The target was a polymerase nucleotidyl transferase domain-containing protein from the Bacteroidota/Chlorobiota group, possibly a single domain of it. The site comprised a helix, the loop and strand following it, and a few nearby charged residues.

Target sequence: MENKEYIKPVELIKEYLAEQGINVSGLFLFGSRARGDNNPDSDYDLMIVVDKDFQQGEKRKLVSKIYKHLIENDSVLNIDLVIKPIEYYNWESQNIGFLSYSVKKEGILV

Starting minibinder, 67 residues: QKVKATPRMISNLHRLVKRMIDAGASAEEVQEALAVFESKVTPGRRSRIVDKLIRKAANAEYGLPNQ

Computed backbone of the complex, before any changes:
Amino acid sequence: MENKEYIKPVELIKEYLAEQGINVSGLFLFGSRARGDNNPDSDYDLMIVVDKDFQQGEKRKLVSKIYKHLIENDSVLNIDLVIKPIEYYNWESQNIGFLSYSVKKEGILV
Amino acid sequence: QKVKATPRMISNLHRLVKRMIDAGASAEEVQEALAVFESKVTPGRRSRIVDKLIRKAANAEYGLPNQ
């Protein structure tokens, strides 16, 4: 069953990151909603792969600001965010046991 | 233009606020977000829920998970 309710929050995330000068290399839906074995209460698991190196704490602050942006634009979907610098994503996606491995195999580019 | 706050929106709002706090947001940042949200949402019973969330954030009453 097609589910389009994540389109607006994804657009808001991409627009916000562009305004911050952050290059998004990929944005993936993963987890049960990507596999299609979700229930109505399941999270929308999103991985945001960015071309940016983070100083300590900077990534967490960015995650917090993205949630704030979504709330301020009344886009309150049950989204669970993970931000990955592209070098970590590229290495981890080739190694079983990492979240990015599953994302590369079963994630949906959104 | 104001939007009607549904029970699902309020439940999701609670979850996003917790995630925002878990990511290190200050009580002030949470209050700012909720104030903007409330300005866009029809007042009434759902305004009381948002007010409760603002008070919880201000008093650090959210149960922040140990990480």
């Amino acid at each position: 069953m097609e589910n389009k309710e994540y389109i607006k929050p994804v657009e808001l995330i991409k627009e916000y990151l562009a305004e911050q000068g952050i290059n998004v290399s990929g944005l993936f839906l993963f987890g049960s909603r990507a596999r299609g074995d979700n229930n109505p209460d399941s999270d929308y698991d999103l991985m945001i792969v960015v071309d940016k190196d983070f100083q300590q704490g900077e990534k967490r602050k960015l995650v917090s600001k993205i949630y704030k942006h979504l709330i301020e634009n009344d886009s309150v979907l049950n989204i669970d965010l993970v931000i990955k610098p592209i070098e970590y994503y590229n290495w981890e996606s080739q190694n079983i046991g990492f979240l990015s491995y599953s994302v590369k195999k079963e994630g949906i580019l959104v | 233009q104001k939007v009607k706050a549904t029970p699902r929106m309020i439940s999701n709002l609670h979850r996003l606020v917790k995630r925002m706090i878990d990511a290190g947001a200050s009580a002030e940042e949470v209050q700012e977000a909720l104030a903007v949200f409330e300005s866009k949402v029809t007042p009434g019973r759902r305004s009381r829920i948002v007010d409760k969330l603002i008070r919880k954030a201000a008093n650090a009453e959210y149960g922040l998970p140990n990480q």

All structures were computed, and each mutation's effect was judged from a prediction of the interface rather than measured.

Binder helix 1 initially lay across target Y67, I71 and V76 and reached the acidic D43 and D80. Helix 2 ran beside target K68 and E72. Each mutant was made from, and compared with, the best design so far, called the parent. Mutations always refer to the binder.

The first mutant was V3→I/K4→R/A35→S/V36→T. V3, in the N-terminal loop, grazed target D74, and V36 in helix 2 rested on target E72, while K4 and A35 had no lasting contact. The modelled interface improved, and this became the parent. I3 settled against target D74 and T36 stayed on target E72. Isoleucine's extra reach or threonine's polarity beside a glutamate may have helped, but neither was tested alone.

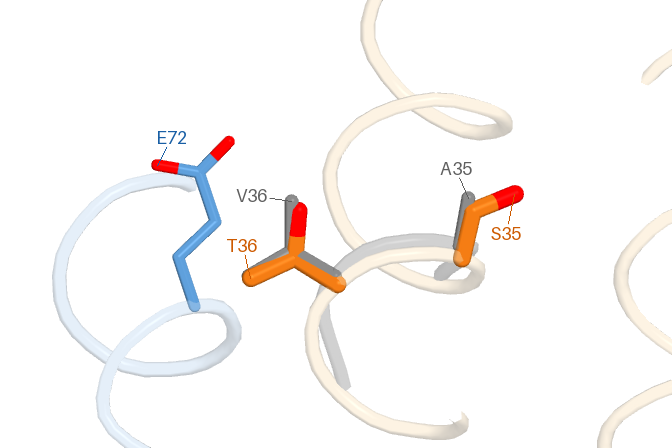
V36→T and A35→S with target E72, showing old side chains in gray, new ones in orange and target residues in blue. Dashes in these pictures mark polar contacts in a single prediction; a bond that most other predictions lack is treated as absent in the text.

L13→Q/R19→S/F37→I changed L13 and F37, which both covered target I71 and V76, and R19, which formed a salt bridge with target D43 and hydrogen bonds to target N78 and the I79 backbone. The modelled interface deteriorated sharply. The binder could not be placed reliably, plausibly because it had lost hydrophobic cover and a charged anchor together.

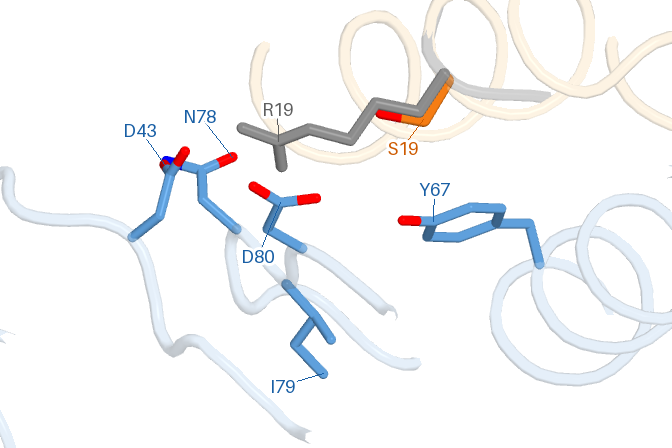
R19→S with target D43, Y67, N78, I79 and D80.

D51→Q/A57→V altered helix 3 at positions with no regular contact with the target. The modelled interface improved, and both mutations were carried forward. Neither new side chain engaged the target, although binder E29 gained a salt bridge with target K65. An indirect effect on the helical bundle is possible, but the contacts do not establish one.

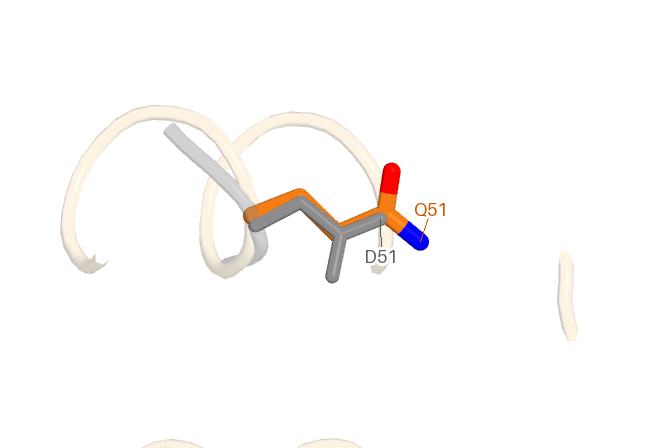
D51→Q, with no target residue near enough to draw.

H14→K/E38→P/S47→A changed a residue in each helix, none of them consistently touching the target. A large deterioration of the modelled interface followed. P38 brushed target D74, which now hydrogen-bonded to binder S39 and lost its contact with binder I3. Proline lacks the backbone NH that a helix uses for hydrogen bonding, so it may have distorted the end of helix 2.

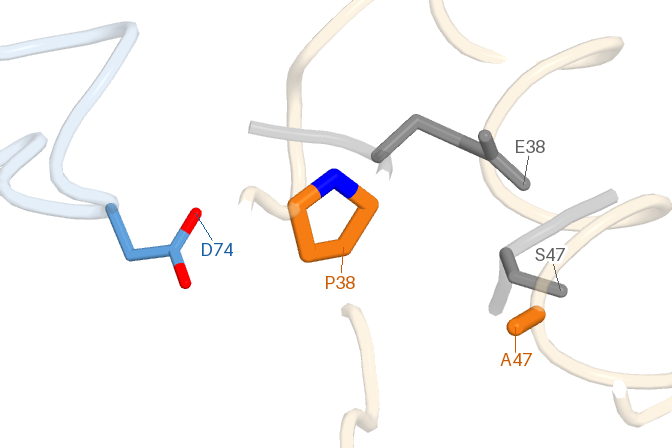
E38→P and S47→A near target D74, with the parent superimposed on the mutant's pose.

In R8→S/L16→P/M20→V/P65→A, the original R8 paired with target E5, L16 sat on target Y67, I71 and V76, and M20 lay against target Y67 and K68. Loop residue P65 had no stable partner. The modelled interface deteriorated severely, and no dependable binding arrangement emerged. Proline in the contact face of helix 1 was the likeliest cause, though the shorter side chains at 8 and 20 could have contributed.

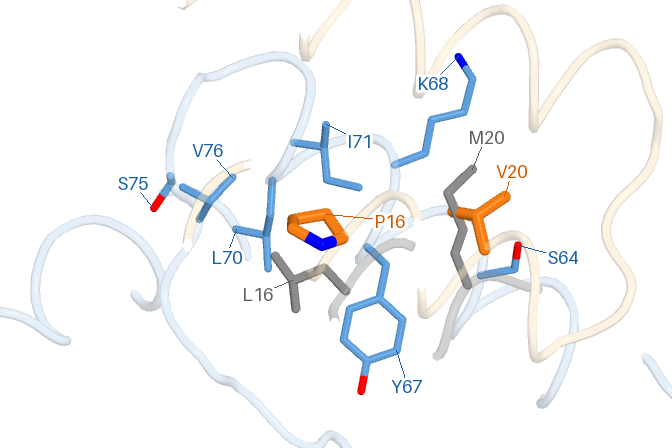
L16→P and M20→V overlaid on the parent's pose, with target residues including Y67, K68, I71 and V76.

A25→V/L34→F enlarged two marginal residues: A25, in the loop after helix 1, skimmed target S64, and L34 in helix 2 only just reached target I71. The modelled interface deteriorated greatly. Both new side chains made fuller contact with those partners, but binder M9 and N12 lost their packing against target V76. The added bulk may have eased helix 1 away from the target loop.

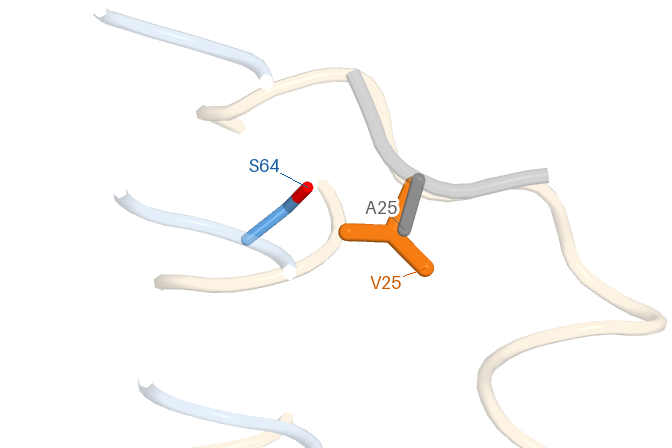
A25→V beside target S64.

The next mutant was N12→Y/A25→N/E29→W/A33→D. N12 hydrogen-bonded to the backbone of target V76, A25 lay near target S64, E29 paired with target K65, and A33 fitted against target K68 and I71. The modelled interface deteriorated heavily, leaving the binder's position uncertain. Tyrosine probably could not reproduce asparagine's close backbone contact, and aspartate would put a charge against hydrophobic target I71.

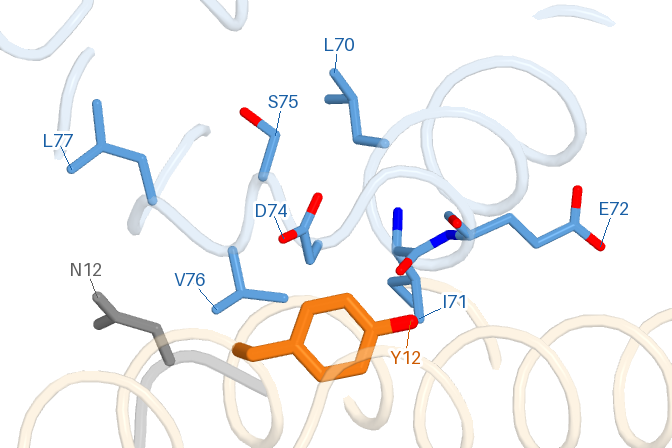
N12→Y overlaid on the parent's pose, with target residues including I71, S75, V76 and L77.

L16→K/M20→A/F37→Y altered the hydrophobic residues of helices 1 and 2 that together covered target Y67, I71 and V76. The result was a steep deterioration of the modelled interface. K16 left target Y67 and V76 and hydrogen-bonded to the target L77 backbone, A20 scarcely reached the target helix, and Y37 shifted to target S75. The new polar contact apparently could not compensate for the lost nonpolar packing.

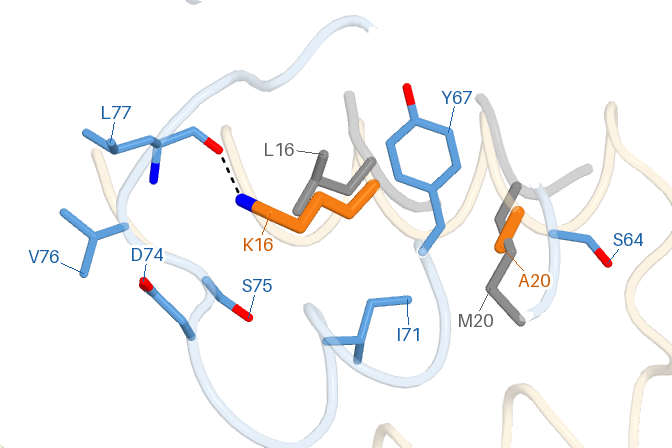
L16→K and M20→A with target residues including Y67, I71, S75 and L77.

N12→Q/R19→D/A23→L/L34→I replaced the binder's links to the target V76 backbone (N12) and target D43 (R19), along with A23, which sat on target V63 and S64, and L34, at the edge of target I71. The modelled interface deteriorated sharply. The binder docked differently, with none of the new residues holding a contact. Aspartate at 19 would have faced target D43 and D80, so repulsion was a plausible contributor.

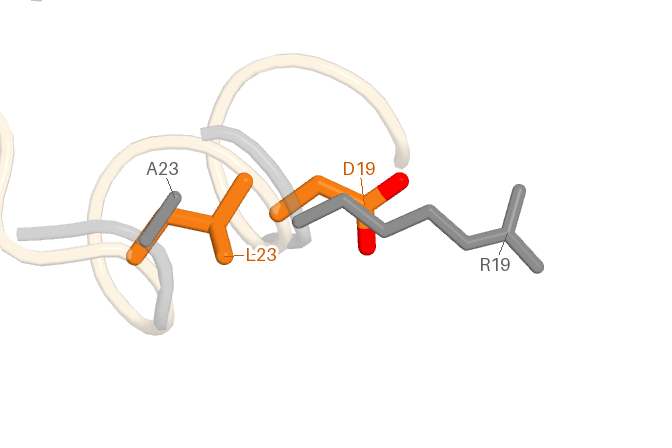
R19→D and A23→L, with the parent superimposed on the mutant's pose and no target residue within drawing range.

H14→K/Q31→M/E38→K involved positions in helices 1 and 2 that lacked persistent target contacts. The modelled interface improved, making this the new parent. The new residues also stayed off the target, while binder L13 regained contact with target V76, so the contacts offer little explanation. The result did suggest that H14→K had not been the main problem when it accompanied E38→P.

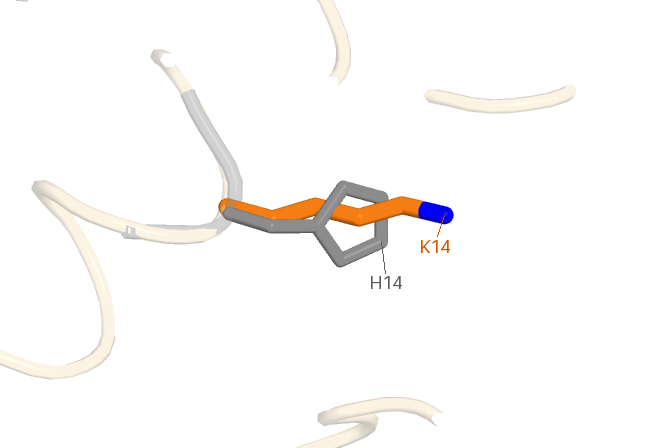
H14→K, with no target residue close enough to show.

N12→F/L13→F put aromatic rings at adjacent positions of helix 1, where N12 had followed target V76, L77 and N78 and L13 had touched target I71 and V76. The modelled interface deteriorated greatly, and the prediction gave no trustworthy placement. Phenylalanine cannot make asparagine's side-chain hydrogen bond, and the rings may have been too large for this closely fitted spot.

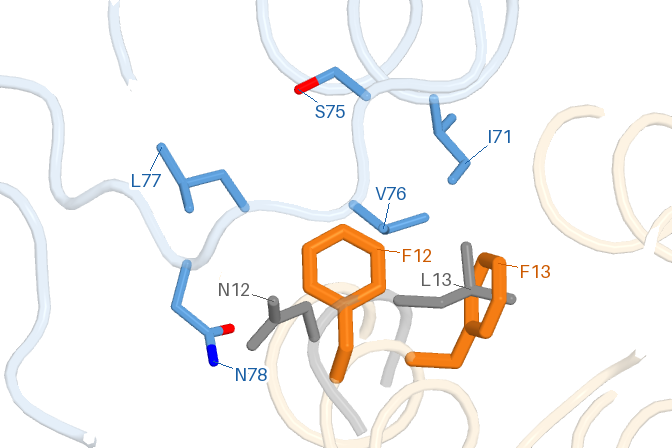
N12→F and L13→F with target I71, S75, V76, L77 and N78.

In R15→H/M20→R/A23→P/E29→D, the old R15 lightly touched target D41 and N78, while M20, A23 and E29 lined the target helix from V63 to K68. The modelled interface deteriorated severely. No reliable complex was available to inspect, but arginine at 20 would bring positive charge close to target K68, and proline could disturb the end of helix 1.

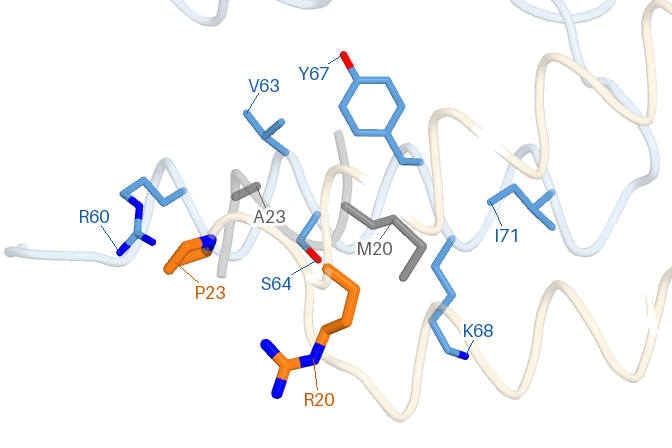
A23→P and M20→R overlaid on the parent's pose, with target R60, V63, S64, Y67, K68 and I71.

L16→Q/M31→E/S39→A/P43→M combined a change at L16, seated on target Y67, I71 and V76, with changes outside the contact face. There was a large deterioration in the modelled interface. Q16 turned away from the target helix to hydrogen-bond with the backbone of target L77 and I79, and binder N12 lost its bond to target V76. As with lysine, a polar residue at 16 seemed to favor backbone partners at the expense of the hydrophobic patch.

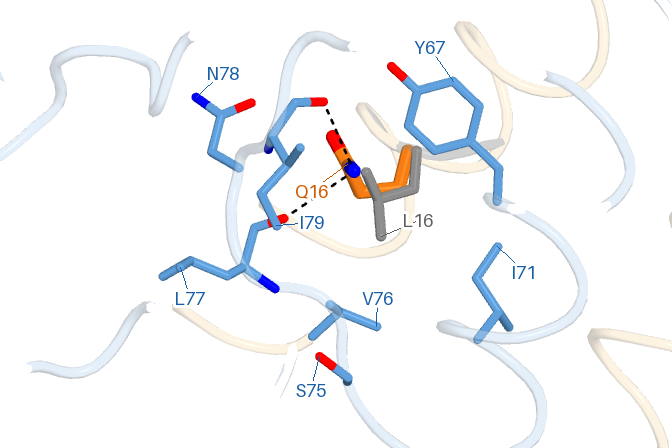
L16→Q with target residues including Y67, I71, V76, L77 and I79.

R15→P/E29→Q/E32→L replaced the lightly engaged R15 and the helix 2 glutamates that formed salt bridges with target K65 (E29) and K68 (E32). The modelled interface deteriorated heavily. P15 touched target N78, L32 lay against target K68, and Q29 hardly reached that lysine. New salt bridges from binder R19 to target D80 and binder K40 to target D74 did not compensate. The mid-helix proline, the lost acidic charges or both could have been responsible.

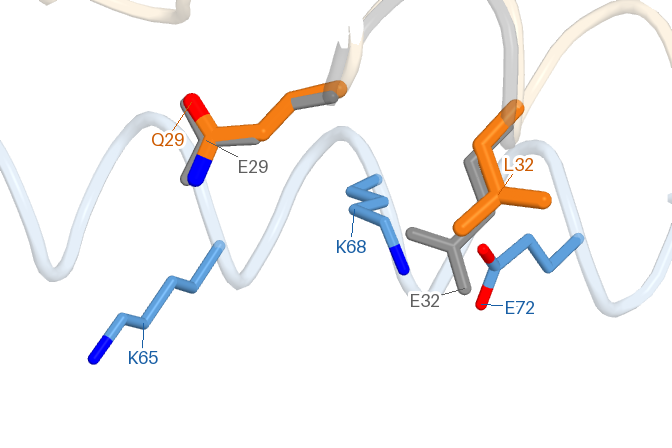
E32→L and E29→Q with target K65, K68 and E72.

R8→E/N12→I/E29→F changed R8, which lay between target E5 and R33, together with the partners of the target V76 backbone (N12) and target K65 (E29). The modelled interface deteriorated steeply. E8 lost steady contact, I12 lay along the target loop without a hydrogen bond, and F29 spread over target S64, K65 and K68. Nonpolar contact appeared to be a poor substitute for this set of polar interactions.

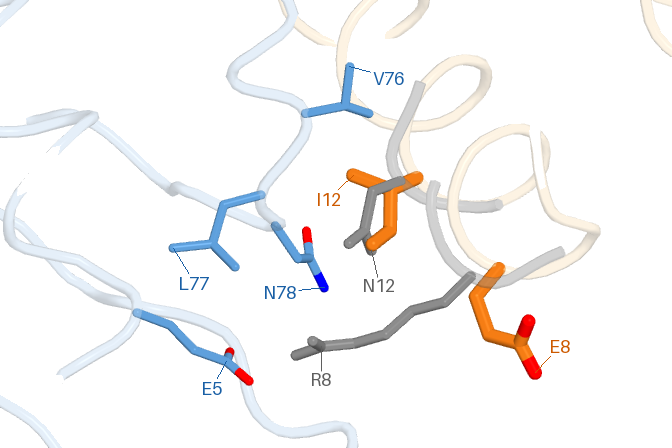
N12→I and R8→E with target E5, V76, L77 and N78.

A23→E/E29→N affected A23, on target V63 and S64, and E29, which met target K65 and K68. The modelled interface was essentially unchanged, and the parent was retained. E23 kept alanine's contacts and added a salt bridge with target R60, while N29 touched target K68 but gave up the bridge to K65. The gain and loss may have cancelled, or neither bridge mattered much.

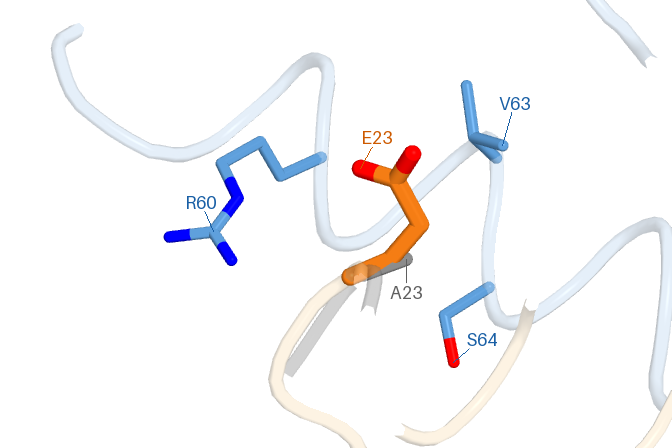
A23→E with target R60, V63 and S64.

N12→Q/E32→R lengthened the amide bonded to the target V76 backbone and reversed the charge of E32, which paired with target K68 near target E72. The modelled interface deteriorated sharply. Q12 still touched target V76 and N78 but made no backbone hydrogen bond, and R32 only grazed target E72. Glutamine may have been too long for the bond, and arginine was probably repelled by target K68, but their effects could not be separated.

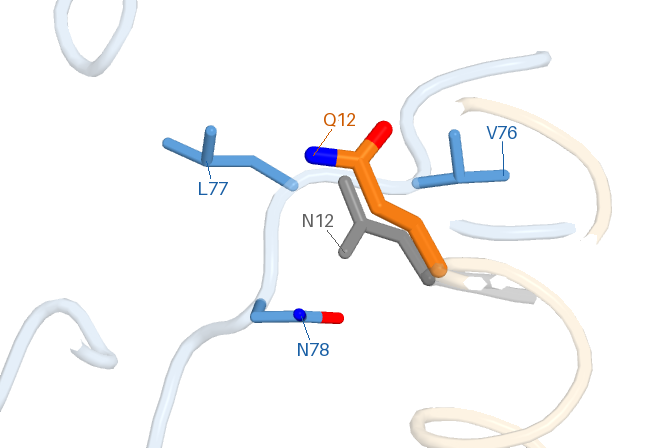
N12→Q with target V76, L77 and N78.

R15→Q/L16→I/R19→K/F37→W changed R15, on the fringe of target N78, and R19, paired with target D43, as well as L16 and F37 over target I71 and V76. The modelled interface held about level, so the parent stayed. I16 kept leucine's contacts, W37 still covered target I71 and V76, and Q15 hydrogen-bonded to target N78. K19 retained arginine's hydrogen bonds and bridged to target D43 and D80. Preserving hydrophobicity at 16 and 37 and positive charge at 19 probably explained the tolerance.

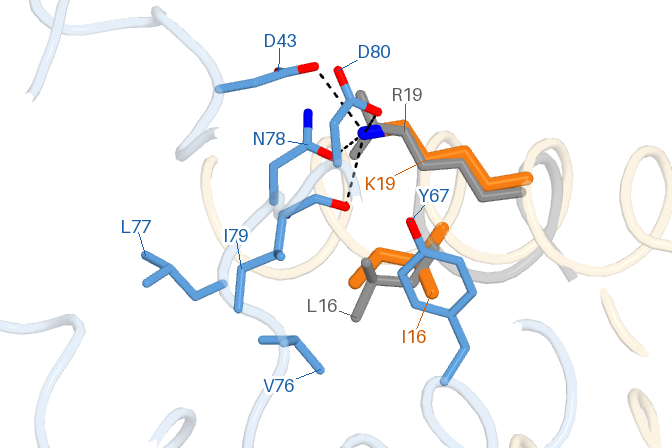
R19→K and L16→I with target residues including D43, Y67, V76, N78 and D80.

The best design overall was the parent established by H14→K/Q31→M/E38→K, which also carried V3→I/K4→R/A35→S/V36→T and D51→Q/A57→V. Its interface was confidently predicted and greatly improved over the start. Among the mutated residues, only I3 and T36 steadily touched the target, so direct contacts left much of the gain unexplained.

Final sequence: QKIRATPRMISNLKRLVKRMIDAGASAEEVMEALSTFKSKVTPGRRSRIVQKLIRKVANAEYGLPNQ

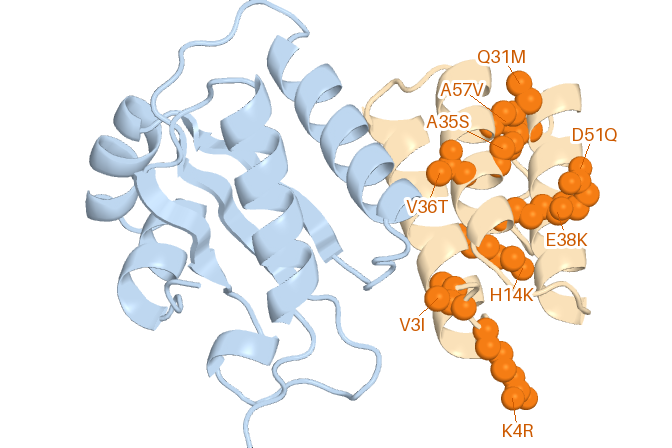
The final complex, with the target in pale blue, the binder in pale orange and side chains that differ from the start as orange spheres.

The predictions favored a binder that covered target Y67, I71 and V76 with hydrophobic side chains, supplied here by M9, L13, L16, M20, A33 and F37. Isoleucine at 16 and tryptophan at 37 were tolerated. Beside this patch, they favored asparagine at 12 for the target V76 backbone, and arginine or lysine at 19 for target D43, D80 and the I79 backbone. Glutamate at 32, facing target K68, also appeared useful, whereas the salt bridge from binder E29 could be exchanged for one from E23.

Because mutations always came in groups, these preferences remain inferences. The predictions disfavored mutants that replaced N12, put polar residues at 13 or 16, removed the positive charge at 19, shortened or charged M20, added bulk at 25 and 34, or placed proline in a helix. They favored keeping the hydrophobic center and its polar anchors intact while varying the rim and the positions away from the target.